# Nanobody substitutions against a Catenovulum histidine kinase

Target, a Catenovulum histidine kinase (possibly a single domain): MVIDKADALERLAGNEQLFVMLVNKFTDQYKNSTQEVANLVSSGQLKDAAVLVHSIKGAAGNLSMIELYNHAKALEAELRAENTAVDSMLTDFSQALQAVIDETSSW

Starting nanobody (VHH): QVQLVESGGGLVQAGGSLRLSCAASGFKVGSYDMYWYRQAPGKEREWVAAIIIFFGSTEYADSVKGRFTISRDNAKNTVYLQMNSLKPEDTAVYYCYVTRKSKYWGQGTQVTVSA

This is the structural model for those sequences.
């Protein structure tokens, strides 16, 4: 499930306007984040990459972006362990982030 | 135990200002998203303002944007709603809200704006 809208709306007391505003702010802020994470990993800046992925994980969890949350969690764990063999996880993370952007593009 | 206590409501003429306070206990206001909602008689409760931690931002309903400001004081564990240029349509009970493991509402504070 890309976004569990019902779960998010229950936490916001049914406030769809706020939910849509927060999703739009999310996609505006993180639309280039796959490339930013990849650049940080390739330059050996694994702690900085983990910090960025952690921020995306936190926001995804709060907005009920289920698949993105799970892939961000897995990727963050490997980056904090200083593992550089993360190409498949970067791909999964990138696809999950793009799925959120695509699903919410008409909001 | 989580508790939210609103204060600062009252009667004010249109064009006036009020500052509402939401004193929190049982958690740190700096660690959670905090919200103001309001409910006018005969209407459904509506969102007014929010502090969103993960974006470091404040957000407002269109009807209050530019007139209301949400803020917090972490040392006093209190959230504020500064309401300026008040209109009769702002008349409502104002509620502070937080969601953590459960949803928590304050008891509300009445704001009445006379023409």
């Amino acid at each position: 499930m890309v976004i569990d809208k019902a779960d998010a709306l229950e936490r916001l007391a049914g406030n769809e306007q706020l939910f849509v505003m927060l999703v739009n702010k999310f996609t505006d802020q993180y639309k280039n984040s796959t490339q930013e994470v990849a650049n940080l990993v390739s330059s050996g800046q694994l702690k900085d990459a983990a910090v960025l992925v952690h921020s995306i994980k936190g926001a995804a969890g709060n907005l009920s972006m289920i698949e993105l949350y799970n892939h961000a969690k897995a990727l963050e764990a490997e980056l904090r362990a200083e593992n550089t063999a993360v190409d498949s996880m970067l791909t999964d993370f990138s696809q999950a982030l793009q799925a959120v952007i695509d699903e919410t593009s008409s909001w | 135990q989580v508790q939210l206590v609103e204060s600062g409501g009252g009667l004010v003429q249109a064009g006036g200002s009020l500052r509402l306070s939401c004193a929190a206990s049982g958690f740190k206001v700096g660690s959670y998203d905090m919200y103001w909602y309001r409910q006018a008689p005969g209407k459904e409760r509506e969102w007014v303002a929010a502090i969103i931690i993960f974006f470091g931002s404040t957000e407002y309903a269109d009807s209050v944007k530019g007139r209301f400001t949400i803020s917090r004081d972490n040392a006093k564990n209190t959230v504020y709603l500064q309401m300026n240029s008040l209109k009769p349509e702002d008349t409502a009970v104002y509620y502070c809200y937080v969601t953590r493991k459960s949803k928590y509402w304050g008891q509300g504070t009445q704001v009445t704006v006379s023409a």

The site is mostly helical. Target E10, R11 and L12 lead into a loop carrying A13 and N15. Target L18, M21, L22 and F26 offer a nonpolar surface beside K25, Q29 and Y30, and another helical stretch contributes G58, A59, N62 and L63.

All structures and changes in binding here are predictions, not measurements. Numbering is sequential along each chain and follows no antibody scheme. Each step applies script-chosen substitutions to the reference, the best binder so far.

## 1. F55L

Let's talk about F55L. Binder F55, in CDR2, rests against target L22, K25 and F26. The substitution is predicted to help binding, and it enters the reference.

L55 keeps target L22 and F26, while binder E59 now packs against target K25. The smaller side chain may fit this nonpolar patch better and leave the lysine room to settle.

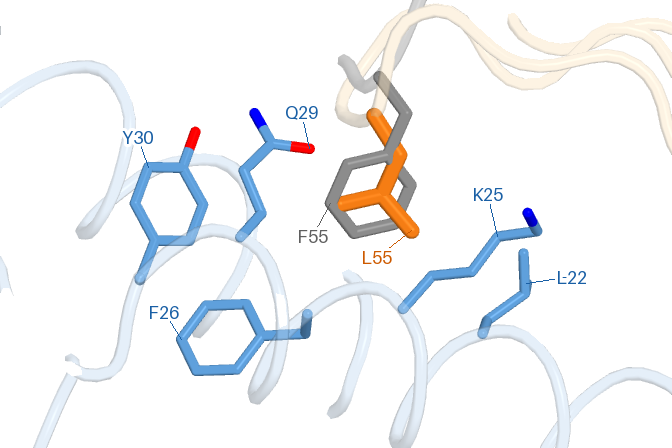
F55L with target L22, K25 and F26, showing the old side chain in gray, the new in orange and target residues in blue. In every panel, a dashed line is a polar contact in that particular model; the text follows the consensus of the predictions, so the two can differ.

## 2. Y35M+I52L+L55T+E59F

Binder Y35, in CDR1, contacts target L12 and L18. In CDR2, I52 and L55 share target L22, and E59 forms a salt bridge with target K25. If these four substitutions are made, binding is likely to be far poorer. The reference stands.

No reliable bound arrangement emerges. Losing the salt bridge while reshaping several nonpolar contacts may be too much at once.

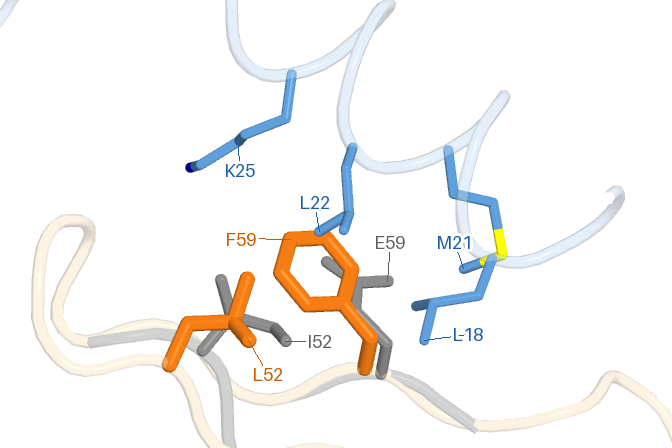
E59F and I52L with target L18, M21, L22 and K25.

## 3. Y97F+K103R

In CDR3, Y97 hydrogen-bonds to the backbone of target R11, and K103 holds target E10 by a backbone hydrogen bond and a salt bridge. Assessed by computation, Y97F+K103R underperforms the reference and is dropped.

F97 only grazes target R11 and A13. R103 keeps the backbone bond and leans on target R11, without the salt bridge. The missing tyrosine hydroxyl is a plausible cost, though neither substitution is isolated.

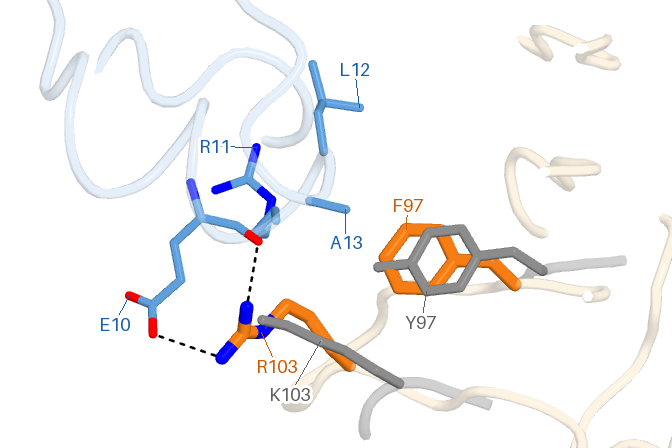
Y97F and K103R with target E10, R11, L12 and A13.

## 4. F54R

Consider F54R. Binder F54, in CDR2, lies against target A59, N62 and L63. The change is predicted to hurt binding badly, so F54 stays.

R54 touches target G58 and A59 and bonds to the G58 backbone, but leaves N62 and L63. Binder K103 also loses its backbone bond to target E10. A flexible, charged chain seems a poor replacement for a ring covering this helix, even with a new hydrogen bond.

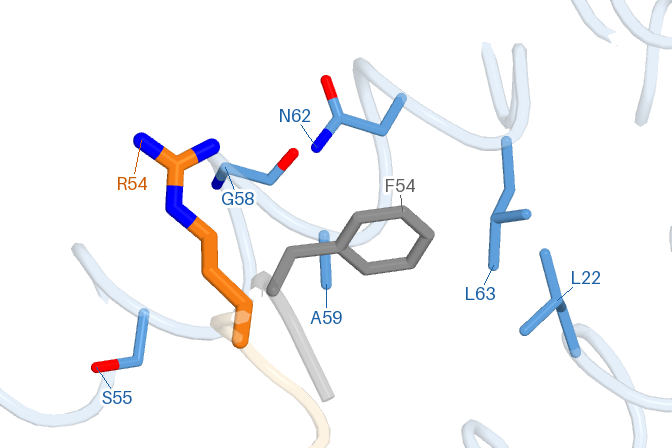
F54R with target G58, A59, N62 and L63.

## 5. I52L+F54L+L55K+Y97S

Binder I52, F54 and L55 together cover target L22, F26, A59, N62 and L63, while Y97 bonds to the backbone of target R11. With all four replaced, binding is expected to be much poorer, and the reference is unchanged.

The variant cannot be placed on the target with confidence. Lysine brings charge to a nonpolar patch, and serine is probably too short to reach the backbone.

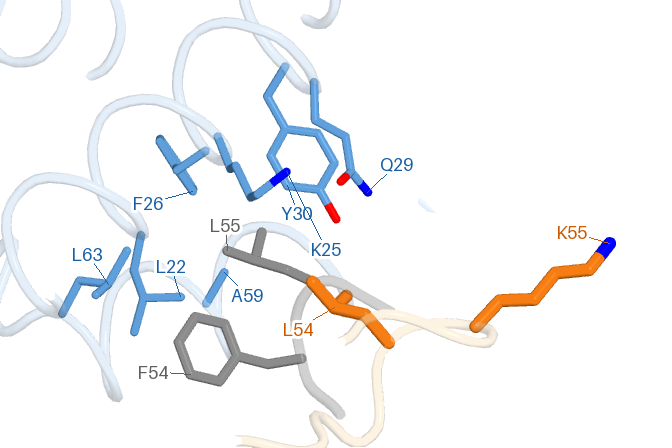
F54L and L55K laid onto the reference pose, with target L22, F26, A59 and L63.

## 6. I52W+F54A+L55F+K103Y

This step alters the same CDR2 trio, seated around target L22 and A59, along with K103, the partner of target E10. The modelled variant falls far short of the reference and is set aside.

Its binding geometry is uncertain. Tryptophan may crowd target L22, while alanine removes most of the side chain at binder position 54.

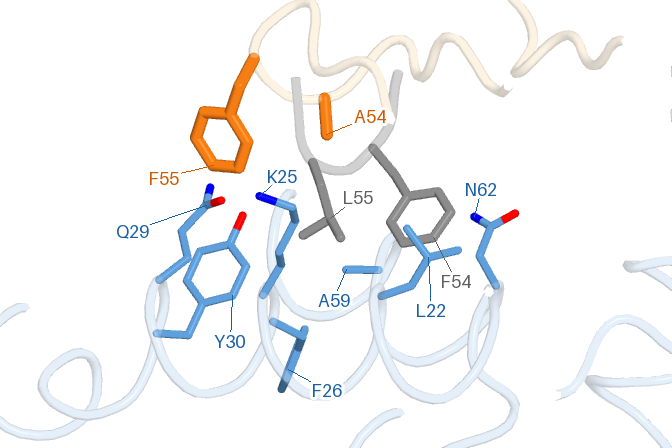
L55F and F54A laid onto the reference pose, with target L22, F26, A59 and N62.

## 7. F54Y+L55P+Y97R+T99Y

Take F54Y+L55P+Y97R+T99Y. Binder F54 and L55 cover the patches around target A59 and L22, and Y97 and T99, in CDR3, both meet target R11. The set is predicted to hurt binding severely and is not kept.

There is no dependable pose to interpret. Proline could distort CDR2, and R97 could be repelled by target R11, but individual effects cannot be separated.

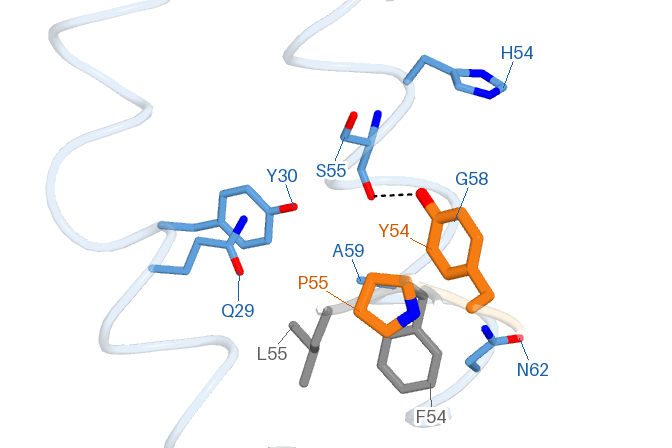
F54Y and L55P with target Q29, Y30, A59 and N62.

## 8. Y35R+F54L+S57G+T99L

Binder Y35 sits on target L12 and L18, F54 on target A59, N62 and L63, and T99 on target R11. S57, in CDR2, only brushes target K25. If these substitutions are made, binding is likely to be far weaker. None is retained.

The prediction yields no trustworthy complex. Placing a charged arginine against two target leucines is one likely liability.

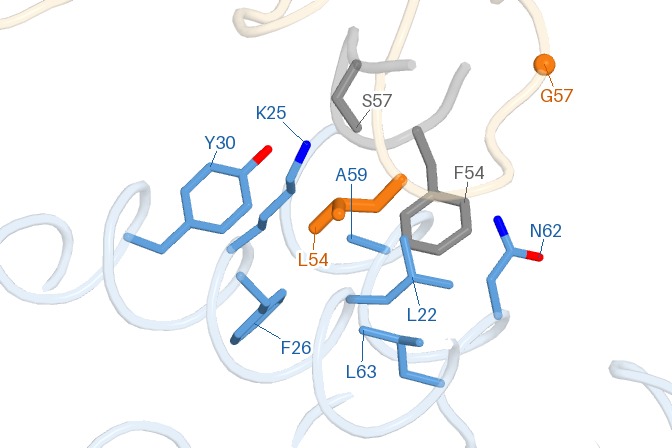
F54L and S57G with target K25, A59, N62 and L63.

## 9. L55R+Y97E

Binder L55 contacts target L22 and F26, and Y97 bonds to the backbone of target R11. Assessed in the model, L55R+Y97E greatly underperforms the reference and is discarded.

The bound position is unresolved. Arginine probably suits the nonpolar patch poorly, and glutamate, although opposite in charge to target R11, lacks tyrosine's reach and hydrogen-bond donor.

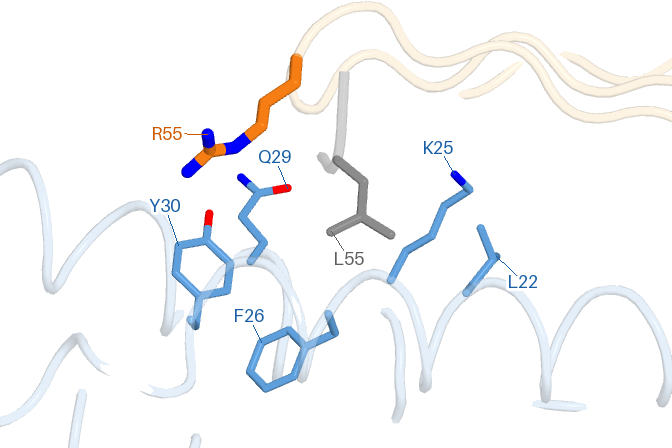
L55R laid onto the reference pose, with target L22, K25 and F26.

## 10. S57W

Let's look at S57W. The small CDR2 serine makes only glancing contact with target K25. Replacing it is predicted to hurt binding greatly, so the reference holds.

W57 packs against target K25, binder D33 gains a hydrogen bond to target N62, and Y97 adds packing on target R11. Binder framework residue W47, however, loses target M21. The contacts do not explain so large a drop, although the bulky ring may shift how the nanobody sits.

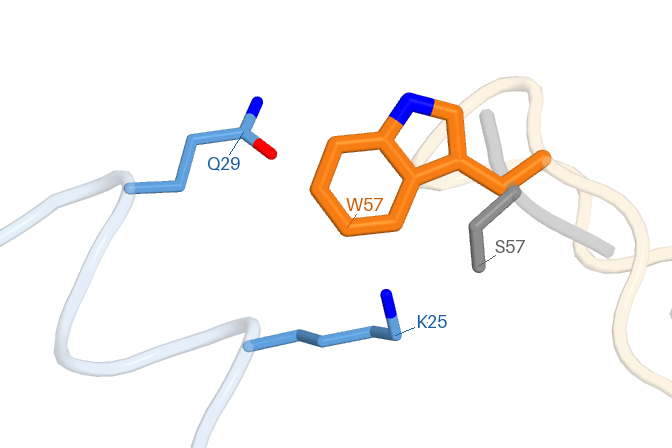
S57W with target K25 and Q29.

## 11. T99Y+K103Q

In CDR3, T99 touches target R11, while K103 packs against target E10 and provides both a salt bridge and a backbone bond. If T99Y+K103Q is made, binding is likely to be better. Both join F55L in the reference.

Y99 spans target E10 and R11. Q103 keeps only the backbone bond, and binder W47 loses target N15. The salt bridge is evidently dispensable in this pairing, perhaps because the ring covers the aliphatic stems of both charged target residues.

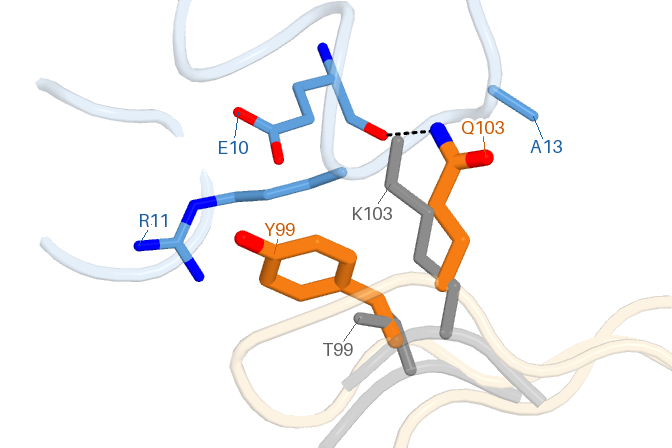
T99Y and K103Q with target E10, R11 and A13.

## 12. D33N+L55D+Y97V+Q103K

Binder D33, in CDR1, scarcely reaches target N62, and L55 covers target L22 and F26. Y97 and Q103 bond to the target backbone at R11 and E10. With all four changed, the binder is computed to perform far below the reference, which stays.

No convincing pose is found. Burying aspartate on a nonpolar surface is probably costly, and a valine side chain cannot hydrogen-bond.

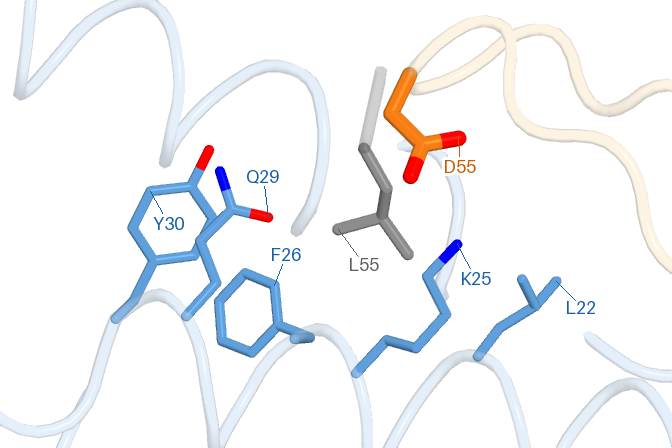
L55D with target L22, K25 and F26.

## 13. I52V+F54L+L55I+Y97F

Now consider I52V+F54L+L55I+Y97F. The three CDR2 residues cover target L22, F26, A59, N62 and L63, while Y97 bonds to target R11 and touches A13. The combination is predicted to hurt binding and is dropped.

V52 and I55 still meet target L22, but I55 misses target F26, and L54 trades target L63 for G58. F97 lies along target R11, L12 and A13 without a hydrogen bond. Staying nonpolar appears to preserve the pose, while the finer fit may depend on shape and the hydroxyl.

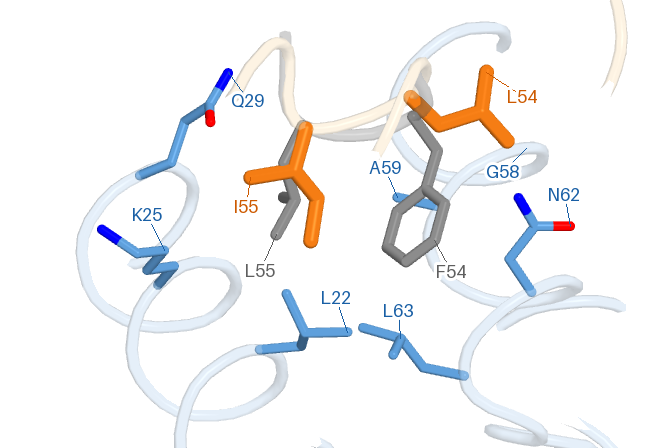
F54L and L55I with target L22, G58, A59, N62 and L63.

## 14. K28T+D33S+S57T+R100I

Binder D33 lightly touches target N62. K28 in CDR1, S57 in CDR2 and R100 in CDR3 have no persistent target contact in the reference. If these substitutions are made, binding is likely to be far better. All four are carried forward.

None of the new side chains steadily touches the target, so their contacts do not explain the gain. Removing three charges may alter loop conformation or electrostatics, but no single substitution can be credited.

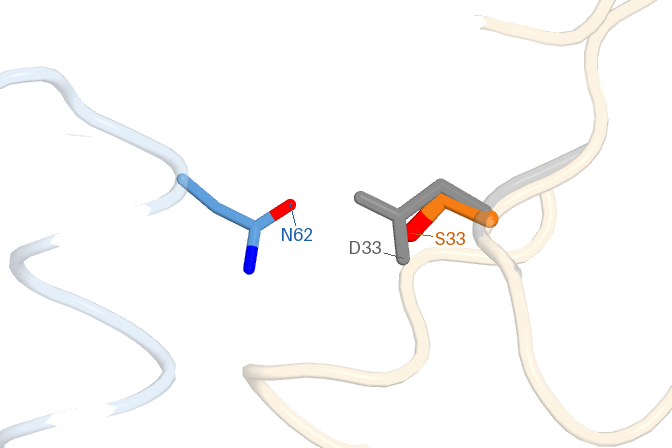
D33S with target N62.

## 15. Y35L+L55R+Y97W+Y99F

Binder Y35 covers target L12 and L18, and L55 covers target L22 and F26. Y97 now bonds to the backbones of both target E10 and R11, the pair on which Y99 rests. Assessed together, these substitutions are predicted to leave the binder far behind the reference, and none is kept.

The complex is too uncertain to read. Charge at binder position 55 is again a suspect, as is the loss of the Y97 hydroxyl.

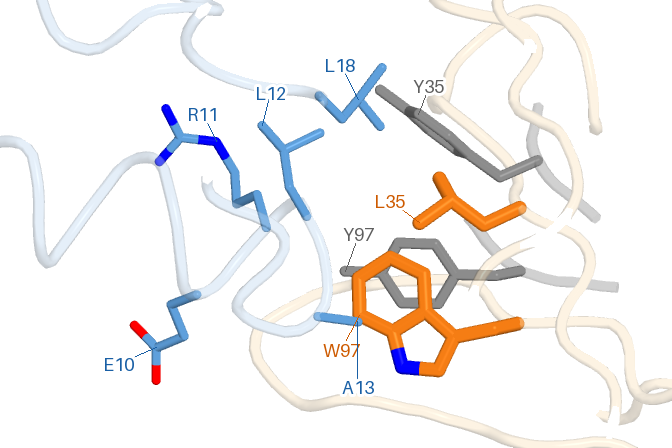
Y97W and Y35L with target E10, R11, L12, A13 and L18.

## 16. I53D+T58L+Y99F+K101G

Let's turn to I53D+T58L+Y99F+K101G. Binder Y99 rests on target E10 and R11, whereas I53 and T58 in CDR2 and K101 in CDR3 make no lasting contact. Predicted binding is essentially unchanged, and the reference is not replaced.

F99 keeps both partners, suggesting that the ring matters more than the hydroxyl here. The other three still make no steady contact, and binder L55 loses target L22 without an evident net cost.

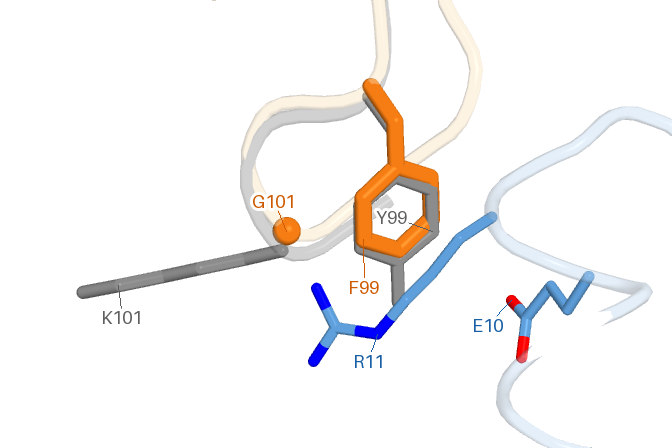
Y99F and K101G with target E10 and R11.

## 17. E59H+Q103N

Binder E59 lies against target M21 and forms the salt bridge with target K25, while Q103 bonds to the backbone of target E10. If E59H+Q103N is made, binding is likely to be poorer. The reference stands.

H59 meets target L22 instead, and N103 hardly reaches target E10. Binder L55 and T57 gain contact with target K25, which apparently does not offset losing the charge pair and the backbone bond.

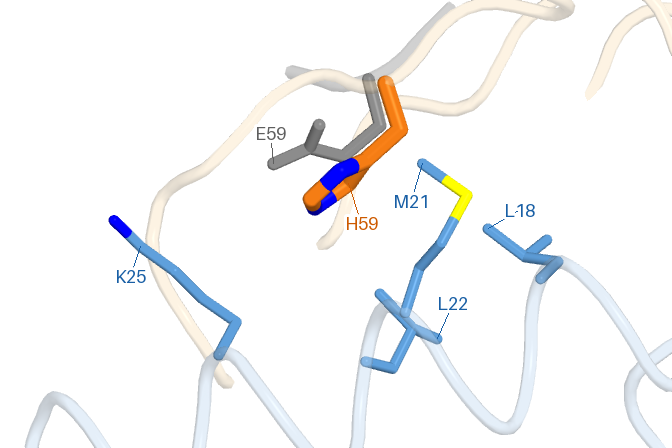
E59H with target L18, M21, L22 and K25.

## The resulting design

The best design comes from step 14 and carries K28T+D33S+F55L+S57T+T99Y+R100I+K103Q. It is predicted to bind far better than the start, with a confidently modelled interface.

Final sequence: QVQLVESGGGLVQAGGSLRLSCAASGFTVGSYSMYWYRQAPGKEREWVAAIIIFLGTTEYADSVKGRFTISRDNAKNTVYLQMNSLKPEDTAVYYCYVYIKSQYWGQGTQVTVSA

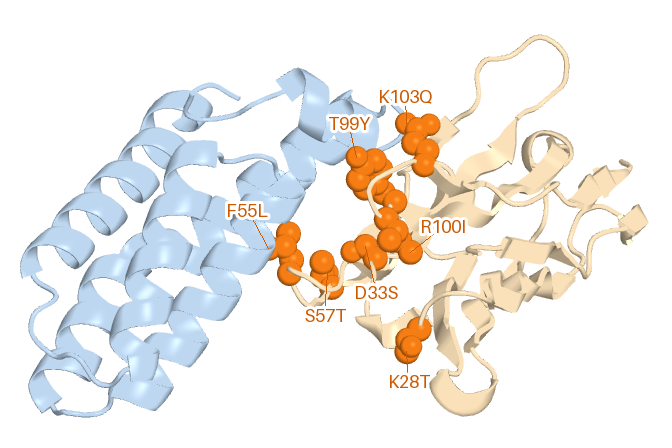
The whole final complex, with the target pale blue, the binder pale orange and side chains that differ from the start as orange spheres.

## What this target wants

The predictions favor a nonpolar CDR2 surface, with I52 on target L22, F54 on target A59, N62 and L63, and leucine over phenylalanine at position 55, on target L22 and F26. Binder Y35 and W47 extend the cover to target L12, L18 and M21. Framework Y37 bonds to the target L12 backbone and, like W105, touches target A13, though these framework positions are never varied.

The favored polar contacts need reach: tyrosine at binder position 97 for the target E10 and R11 backbone, glutamine at 103 for the E10 backbone, and glutamate at 59 for target K25. An aromatic ring suits binder position 99. Outside the steady contacts, binder T28, S33, T57 and I100 are favored as a group.

The clearest things to avoid are arginine at binder position 54 and tryptophan at 57, each predicted to be very costly alone. Charge at 55 and replacement of Y97 also consistently accompany poorer predicted binding, although always alongside other substitutions.